# Side-chain edits to an antibody Fv directed at a YdhG-like domain

A binder at this site on the YdhG-like domain-containing protein faced a mixed chemical problem. Flexible, positively charged lysines and arginines lay among methionines and aromatic rings, so an antibody had to cover nonpolar surface without depriving nearby charges of water or a polar partner. All structures and binding outcomes described here came from prediction, and none was measured.

Target sequence: MKQLDDFYLKQEEPVKGVFLALKDIILKQDHNITHVLKYGMPFFCYKGKMFCYLWIHKKLKQPYIGIVEGKHFDEPFLIQEARSRMKIMMLNAGKDLPLEQIESILQKALNLYRSGIIKV

Starting Fv: VH: EVQLVQSGAEVKKPGESLKISCKGSGYDFTGYWIGWVRQMPGKGLEWMGDIYPYNSYITYSEKFKVQVTISADKSISTAYLQWSSLKASDTAMYYCARLEDFPDLDMNIPYEYWGQGTLVTVSS VL: DIVMTQTPLSLSVTPGQPASISCRSSQSLLDDLGDNLLHWYLQKPGQSPQLLIYKASNRASGVPDRFSGSGSGTDFTLKISRVEAEDVGVYYCSQTYERPITFGQGTKVEIK

Predicted structure:
């Protein structure tokens, strides 16, 4: 809990504002979402099961949303790179967030858990 | 080739300050966690904490949180471990190690690359 | 904090014979993705630790196939099918399931 708040407080702008906005957007998607640190990173869980997280792309130096069960989705904006099951949605901290696209993929990802495709 | 090169051995007296270093090369230093591990003479390995150099986000072991400061200077690809006031009980070998990252989170690969160690001796 | 307990703490082995080291965690290391976040290291005399096995059963690059890992949840085993002189050192298990990252006490392997 304290370490998670510290994560957000220590981020530099403009990434800090992006991460804080994304946190609020993600938590709004479902009342069953909880927010925790896992692997040293800010994860979001649906009924205790990880579904997404926030981080910085090491080469592009831009924030992204990671989709834990990303292998179930073929949207062209989801990037796999060398990942085996996760995919990421790149963001640009210098531009407005693509809110509709973000909310759409978050809801699709949550539906895997709601429908029982991903067991909780 | 990924390398972590640590600063040389130190001999200090109690109460003195010390800052030891770990320089990474052969990779993008800012994109990987650097952890610090203590090994007291004849003892096992103890995790002290780690840092993500891109944004200087630090996680400490509770035992070491008030005893040391972890930092990094990403402009020179170097992580640091420092004491403001050394004690004889700080005598140990100190290792830095790099945690693998994405896609490495899917793999959750632990510290694969280790520095050579820095021996710190604190005696009267 | 997750406590890692190794047994035995010391092992004296005739060259060419098998060896087995046990590691038990105070809680399950099985994550939501189905991976056991338990790893094995060898520290040879005078050297830095080196990764042998990650995620319970995967050999790190360059590690001979005489080393194998197994187990799930809270109980894990490292096996050396035929101990060689170069295998002497202290073996540690470690978990990355949560911070703080923790290590077992170590198992010293010697040739007799």
């Amino acid at each position: 809990m304290k370490q998670l708040d510290d994560f957000y407080l220590k981020q530099e702008e403009p990434v800090k504002g992006v991460f804080l906005a994304l946190k609020d957007i993600i938590l709004k998607q479902d009342h069953n979402i909880t927010h925790v640190l896992k692997y040293g990173m800010p994860f979001f869980c649906y009924k205790g099961k990880m579904f997404c997280y926030l981080w910085i792309h090491k080469k592009l130096k831009q924030p992204y949303i990671g989709i834990v069960e990303g292998k179930h989705f073929d949207e062209p904006f989801l990037i796999q790179e060398a990942r085996s099951r996760m995919k990421i949605m790149m963001l640009n901290a210098g531009k407005d967030l693509p809110l509709e696209q973000i909310e759409s993929i978050l809801q699709k990802a949550l539906n895997l858990y709601r429908s029982g495709i991903i067991k909780v | 080739e990924v390398q972590l090169v640590q600063s040389g051995a130190e001999v200090k007296k109690p109460g003195e300050s010390l800052k030891i270093s770990c320089k990474g090369s052969g990779y993008d230093f800012t994109g990987y966690w650097i952890g610090w591990v203590r090994q007291m003479p004849g003892k096992g390995l103890e995790w002290m904490g780690d840092i993500y150099p891109y944004n200087s986000y630090i996680t400490y072991s509770e035992k070491f949180k008030v005893q040391v400061t972890i930092s990094a200077d990403k402009s020179i690809s170097t992580a640091y471990l420092q004491w403001s006031s050394l004690k004889a009980s700080d005598t140990a070998m100190y290792y830095c190690a790099r945690l693998e990252d994405f896609p490495d989170l899917d793999m959750n690969i632990p510290y694969e690359y280790w520095g050579q160690g820095t021996l710190v001796t604190v005696s009267s | 904090d997750i406590v890692m307990t190794q047994t035995p703490l010391s092992l004296s082995v005739t060259p060419g014979q098998p060896a087995s080291i046990s590691c038990r965690s105070s809680q399950s290391l099985l994550d939501d993705l189905g991976d056991n976040l338990l790893h094995w290291y060898l520290q040879k005399p005078g050297q830095s630790p080196q990764l042998l096995i990650y995620k319970a059963s995967n050999r790190a690059s360059g590690v001979p196939d005489r080393f194998s890992g197994s187990g799930s949840g809270t109980d894990f085993t490292l096996k050396i099918s035929r101990v060689e002189a170069e295998d002497v050192g202290v073996y540690y298990c470690s978990q990355t399931y949560e911070r703080p990252i923790t290590f077992g006490q170590g198992t010293k392997v010697e040739i007799k």

Residues were numbered sequentially along each chain, not by an antibody convention. Antibody residues are labelled heavy or light. Each design carried one edit to the current lead, initially the starting Fv, and was compared with it.

## 1. Light Leu33Ala

Light Leu33Ala was predicted to diminish binding. In CDR-L1, the leucine had rested against target Met50, Arg85 and Met86, with its backbone hydrogen-bonded to Arg85. The alanine design could not be placed reliably, but a lone methyl group probably covered too little of this methionine patch.

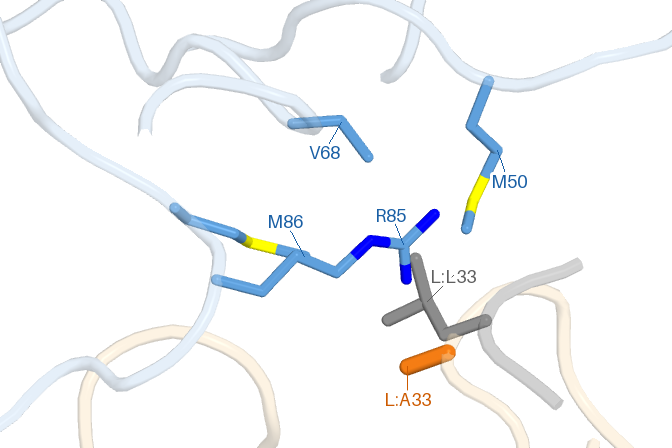
Light Leu33Ala, with the old side chain in gray, the new one in orange, and target Met50, Val68, Arg85 and Met86 in blue. Only one of the repeated predictions is pictured each time, with dashes for its possible hydrogen bonds; the text goes by what most predictions agree on, which may be fewer bonds.

## 2. Light Asp32Ser

Light Asp32Ser was predicted to destabilize the complex severely. This CDR-L1 aspartate had contacted target Lys49 and Met50 and hydrogen-bonded to the Met50 backbone. The serine model was too uncertain to interpret, although a shorter, neutral group plausibly lost both that bond and a favorable charge near the lysine.

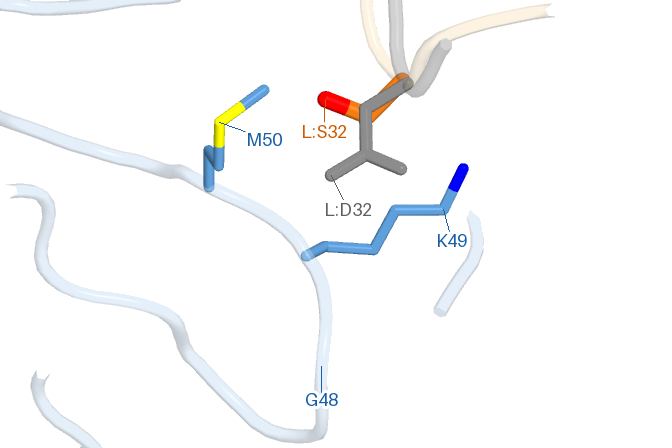
Light Asp32Ser beside target Gly48, Lys49 and Met50.

## 3. Light Leu33Ser

Diminished binding was predicted for light Leu33Ser. No dependable binding geometry emerged. Serine is small and polar, so it presumably could not replace the leucine's nonpolar contact with target Met50 and Met86.

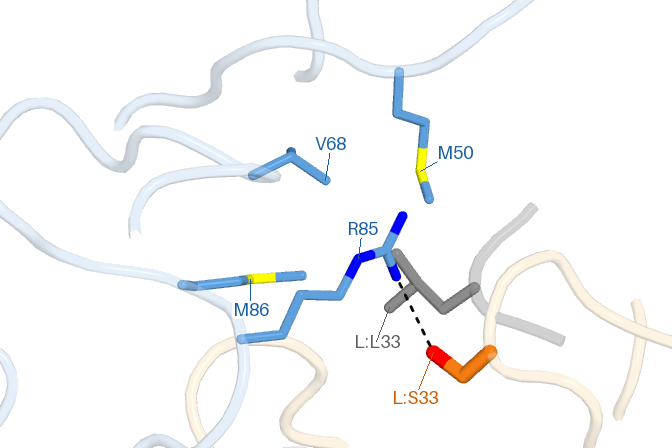
Light Leu33Ser with target Met50, Val68, Arg85 and Met86.

## 4. Heavy Phe102Gly

Heavy Phe102Gly left predicted binding essentially unchanged and was not kept. The CDR-H3 ring had only grazed target Met41, Lys58, Tyr64 and Arg83, and glycine lay at the fringe of target Tyr39 and Met41. Heavy Pro103 gained contact with target Tyr39 and Met86, while heavy Leu105 and light Arg99 lost their hold on Tyr39. The ring apparently contributed little, or these shifts offset its removal.

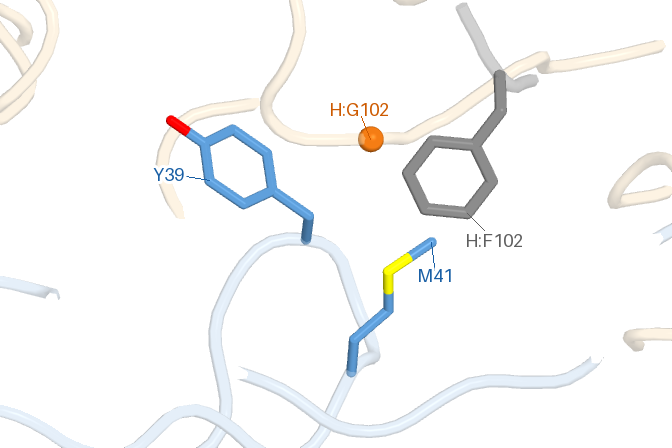
Heavy Phe102Gly near target Tyr39 and Met41, with the old binder superimposed on the new pose.

## 5. Light Asp32Trp

With light Asp32Trp, binding was predicted to diminish sharply. The aspartate's contacts with target Lys49 and Met50 gave way to a poorly defined arrangement. A bulky indole may have crowded the site, and it offered no oxygen to accept a hydrogen bond from the target backbone.

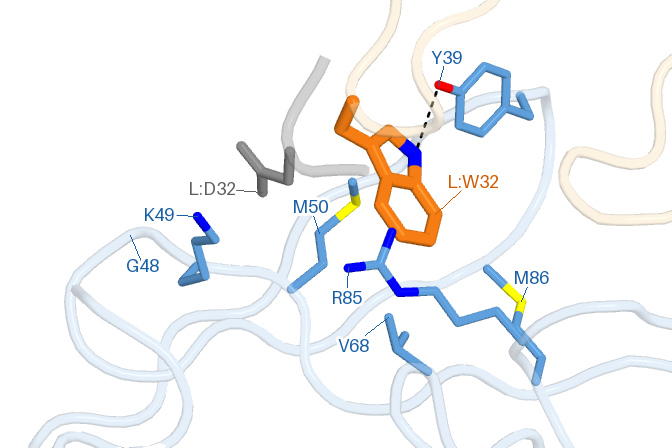
Light Asp32Trp among target residues including Tyr39, Lys49, Met50 and Arg85.

## 6. Light Asp32Val

Light Asp32Val was predicted to destabilize the complex greatly, and its contacts could not be assigned with confidence. Valine is close to aspartate in size, but its side chain cannot hydrogen-bond to target Met50. Taken with serine and tryptophan, it pointed to the missing carboxylate as the likely common cause.

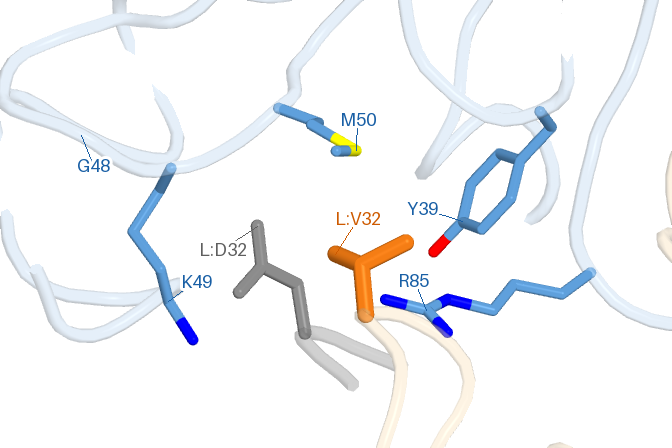
Light Asp32Val with target Tyr39, Gly48, Lys49, Met50 and Arg85.

## 7. Light Leu33His

For light Leu33His, the prediction was a destabilized complex. Histidine retained bulk yet yielded no trustworthy placement against target Met50, Arg85 and Met86. Alongside alanine and serine, this suggested that the patch favored a side chain both sizeable and nonpolar.

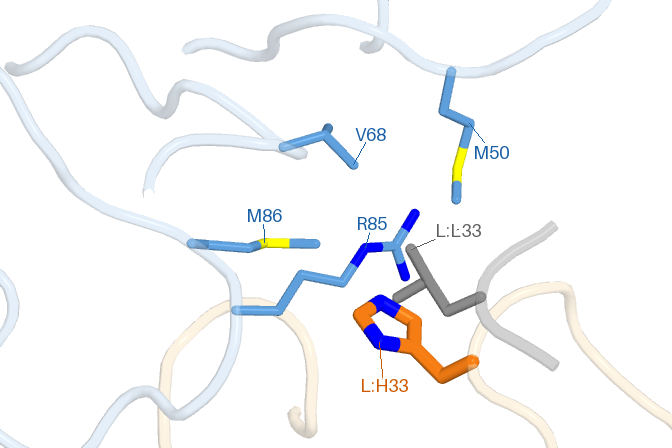
Light Leu33His beside target Met50, Val68, Arg85 and Met86.

## 8. Heavy Asn108Asp

Heavy Asn108Asp was predicted to be neutral, and the starting Fv remained the current lead. The CDR-H3 asparagine had lain against target Tyr39, whereas aspartate made no lasting contact. Heavy Leu105 also left that tyrosine, but heavy Phe102 settled against target Tyr39, Phe43 and Met86, possibly in compensation.

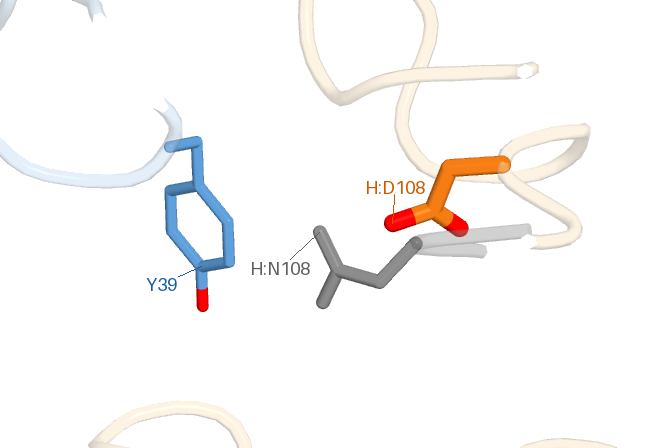
Heavy Asn108Asp near target Tyr39.

## 9. Light Asp35Gln

Light Asp35Gln was predicted to boost binding, and this design became the current lead. Neither residue at this CDR-L1 position touched the target consistently, so the contacts did not explain the gain. One untested possibility was that removing a negative charge near light Asp31 and Asp32 eased repulsion within the loop.

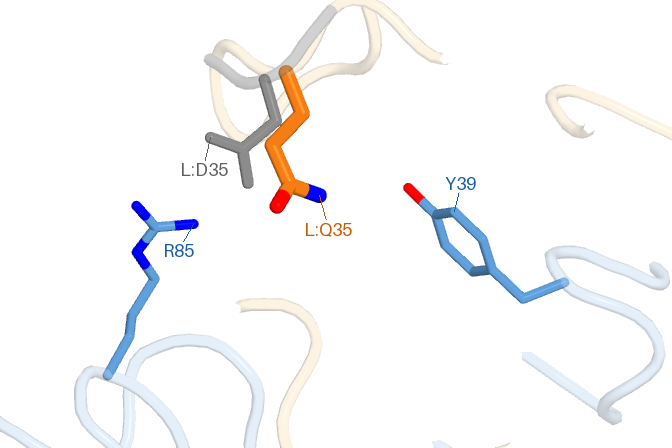
Light Asp35Gln with target Tyr39 and Arg85.

## 10. Heavy Tyr57Phe

Heavy Tyr57Phe was predicted to stabilize the complex and was carried forward with light Asp35Gln. The CDR-H2 tyrosine had contacted target Phe7 and hydrogen-bonded to the backbone of target Gln3. Phenylalanine gave up that bond but lay against target Asp6 and Phe7 in a helix and Leu37 in a strand. Heavy Asn55 also gained packing against target Gln11. Without a hydroxyl to satisfy, the ring may have been freer to fit this partly nonpolar surface.

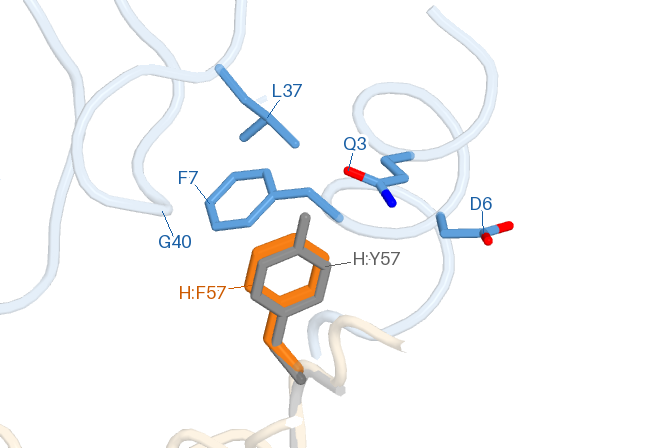
Heavy Tyr57Phe among target Gln3, Asp6, Phe7, Leu37 and Gly40.

## 11. Heavy Phe102Gln

Predicted stability hardly moved with heavy Phe102Gln, which was set aside. In the current lead the phenylalanine leaned on target Met41, while glutamine found no steady partner. As with glycine, the ring appeared dispensable.

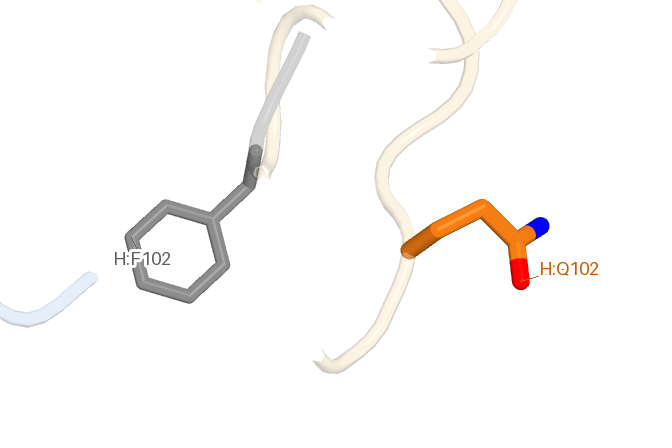
Heavy Phe102Gln, with the old binder superimposed on the new pose and no target residue near enough to draw.

## 12. Heavy Ser56Val

Heavy Ser56Val made no appreciable difference to predicted binding and was not retained. The CDR-H2 serine had merely brushed target Lys10, and valine formed no persistent contact, so there was probably little to lose.

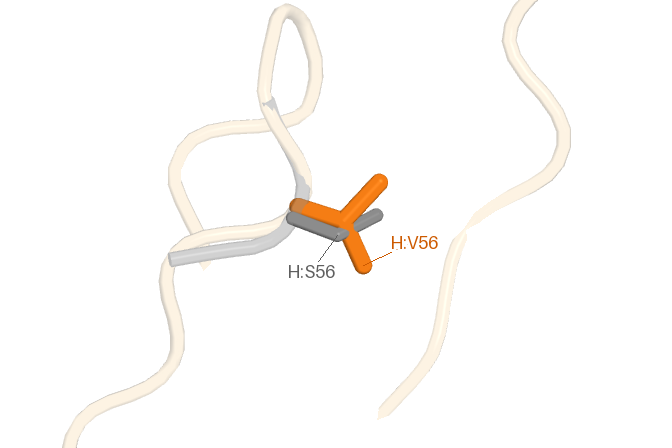
Heavy Ser56Val, with no target residue within drawing range.

## 13. Heavy Gly31Glu

Heavy Gly31Glu was predicted to diminish binding. The CDR-H1 glycine had scarcely reached target Lys58. Glutamate packed against that lysine without forming a salt bridge, and heavy Tyr52 lost the hydrogen bond to target Trp55 that it made in the current lead. Despite its complementary charge, the added side chain may have disturbed the neighboring fit.

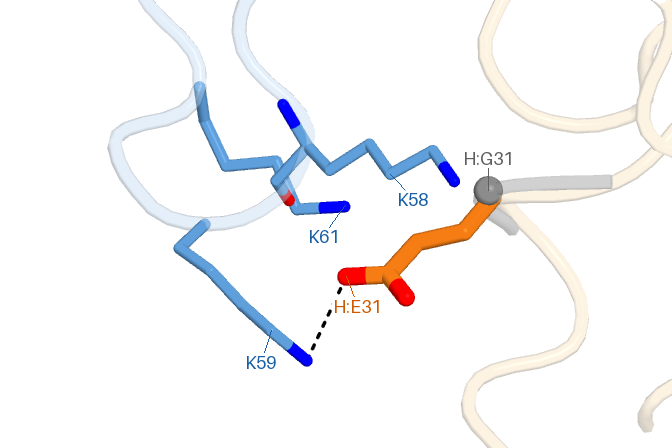
Heavy Gly31Glu beside target Lys58, Lys59 and Lys61.

## 14. Heavy Tyr52Met

Destabilization was predicted for heavy Tyr52Met. The CDR-H2 tyrosine had both packed against and hydrogen-bonded to target Trp55, which methionine only skimmed. A new contact between heavy Leu105 and target Met86 did not make up the difference. A flexible thioether seemed a poor substitute for a rigid ring bearing a hydroxyl.

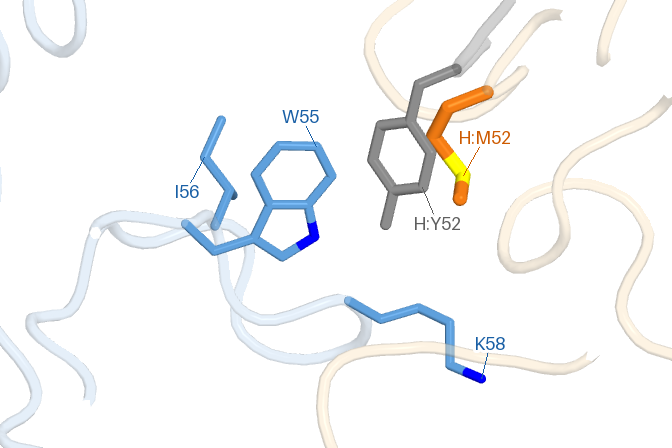
Heavy Tyr52Met with target Trp55, Ile56 and Lys58.

## 15. Heavy Phe102Asn

Heavy Phe102Asn was predicted to boost binding and was incorporated into the current lead. Asparagine preserved the contact with target Met41 and added a hydrogen bond to target Tyr64, while the backbone of heavy Gly31 gained one to target Lys58. Since glycine and glutamine had been neutral here, the benefit probably required an amide at the appropriate reach, beyond simple removal of the ring.

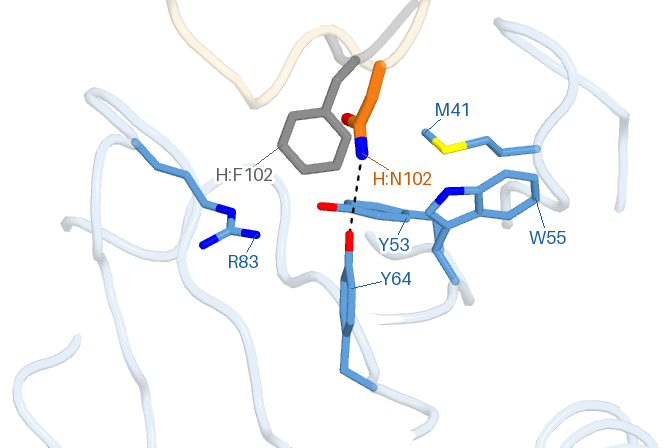
Heavy Phe102Asn among target Met41, Tyr53, Trp55, Tyr64 and Arg83.

## 16. Heavy Tyr32Ala

Heavy Tyr32Ala was predicted to destabilize the complex severely. This CDR-H1 tyrosine had made only glancing contact with target Lys58, and alanine had no regular partner. Other losses lay farther away: heavy Thr59, Asp101 and Asn102 no longer packed against target Gln3, Tyr39 and Met41, respectively. The ring may therefore have braced the antibody's own loops.

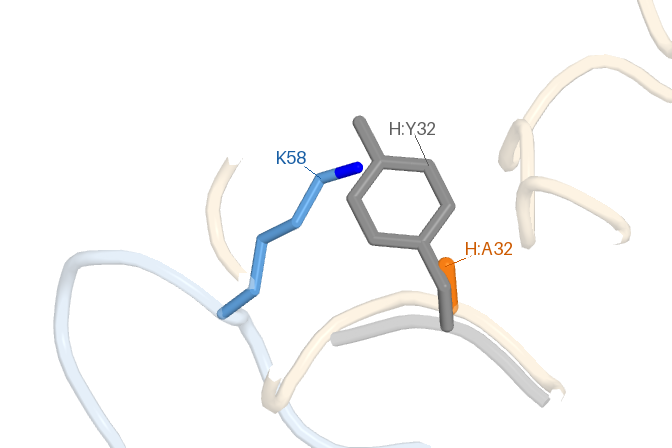
Heavy Tyr32Ala near target Lys58.

## 17. Light Asp32Glu

Light Asp32Glu was predicted to leave binding much as it was and was not adopted. Glutamate reproduced the packing against target Lys49 and Met50 and the hydrogen bond to the Met50 backbone. Although tested in a later background than the other edits here, it supported the inference that the carboxylate mattered more than exact length.

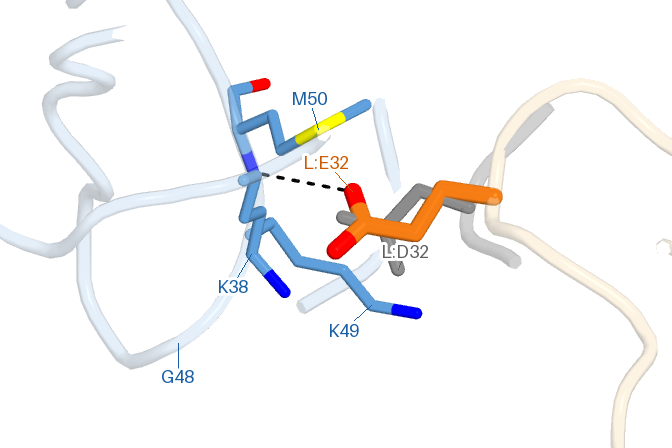
Light Asp32Glu with target Lys38, Gly48, Lys49 and Met50.

## Final design and preferences of the site

The best design was design 15, light Asp35Gln + heavy Tyr57Phe + heavy Phe102Asn. Together these edits were predicted to stabilize the complex greatly relative to the starting Fv, and the interface was modelled with confidence.

Final Fv: VH: EVQLVQSGAEVKKPGESLKISCKGSGYDFTGYWIGWVRQMPGKGLEWMGDIYPYNSFITYSEKFKVQVTISADKSISTAYLQWSSLKASDTAMYYCARLEDNPDLDMNIPYEYWGQGTLVTVSS VL: DIVMTQTPLSLSVTPGQPASISCRSSQSLLDDLGQNLLHWYLQKPGQSPQLLIYKASNRASGVPDRFSGSGSGTDFTLKISRVEAEDVGVYYCSQTYERPITFGQGTKVEIK

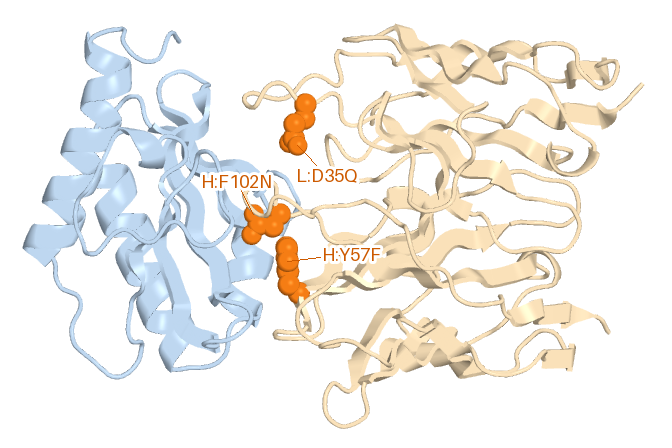
The whole final complex, with the target in pale blue, the binder in pale orange, and side chains differing from the start as orange spheres.

On the light chain, the predictions favored a carboxylate at position 32, beside target Lys49 and the Met50 backbone, and leucine at 33, across target Met50 and Met86. Glutamine was preferred to aspartate at light 35, for unclear reasons. On the heavy chain, they favored tyrosine at 52 against target Trp55, phenylalanine at 57 against target Phe7 and Leu37, and asparagine at 102 within reach of target Tyr64. Heavy Asp28, Glu100 and Asp104 formed modelled salt bridges with target Lys61, Lys58 and Arg83, respectively, although no edit tested them.

The predictions disfavored neutral residues at light 32, small or polar ones at light 33, glutamate in place of heavy Gly31, and loss of the ring at heavy 52 or heavy 32, even though the latter hardly met the target. Overall, they favored nonpolar cover for the target's methionines and aromatic rings, with polar groups positioned to reach specific partners.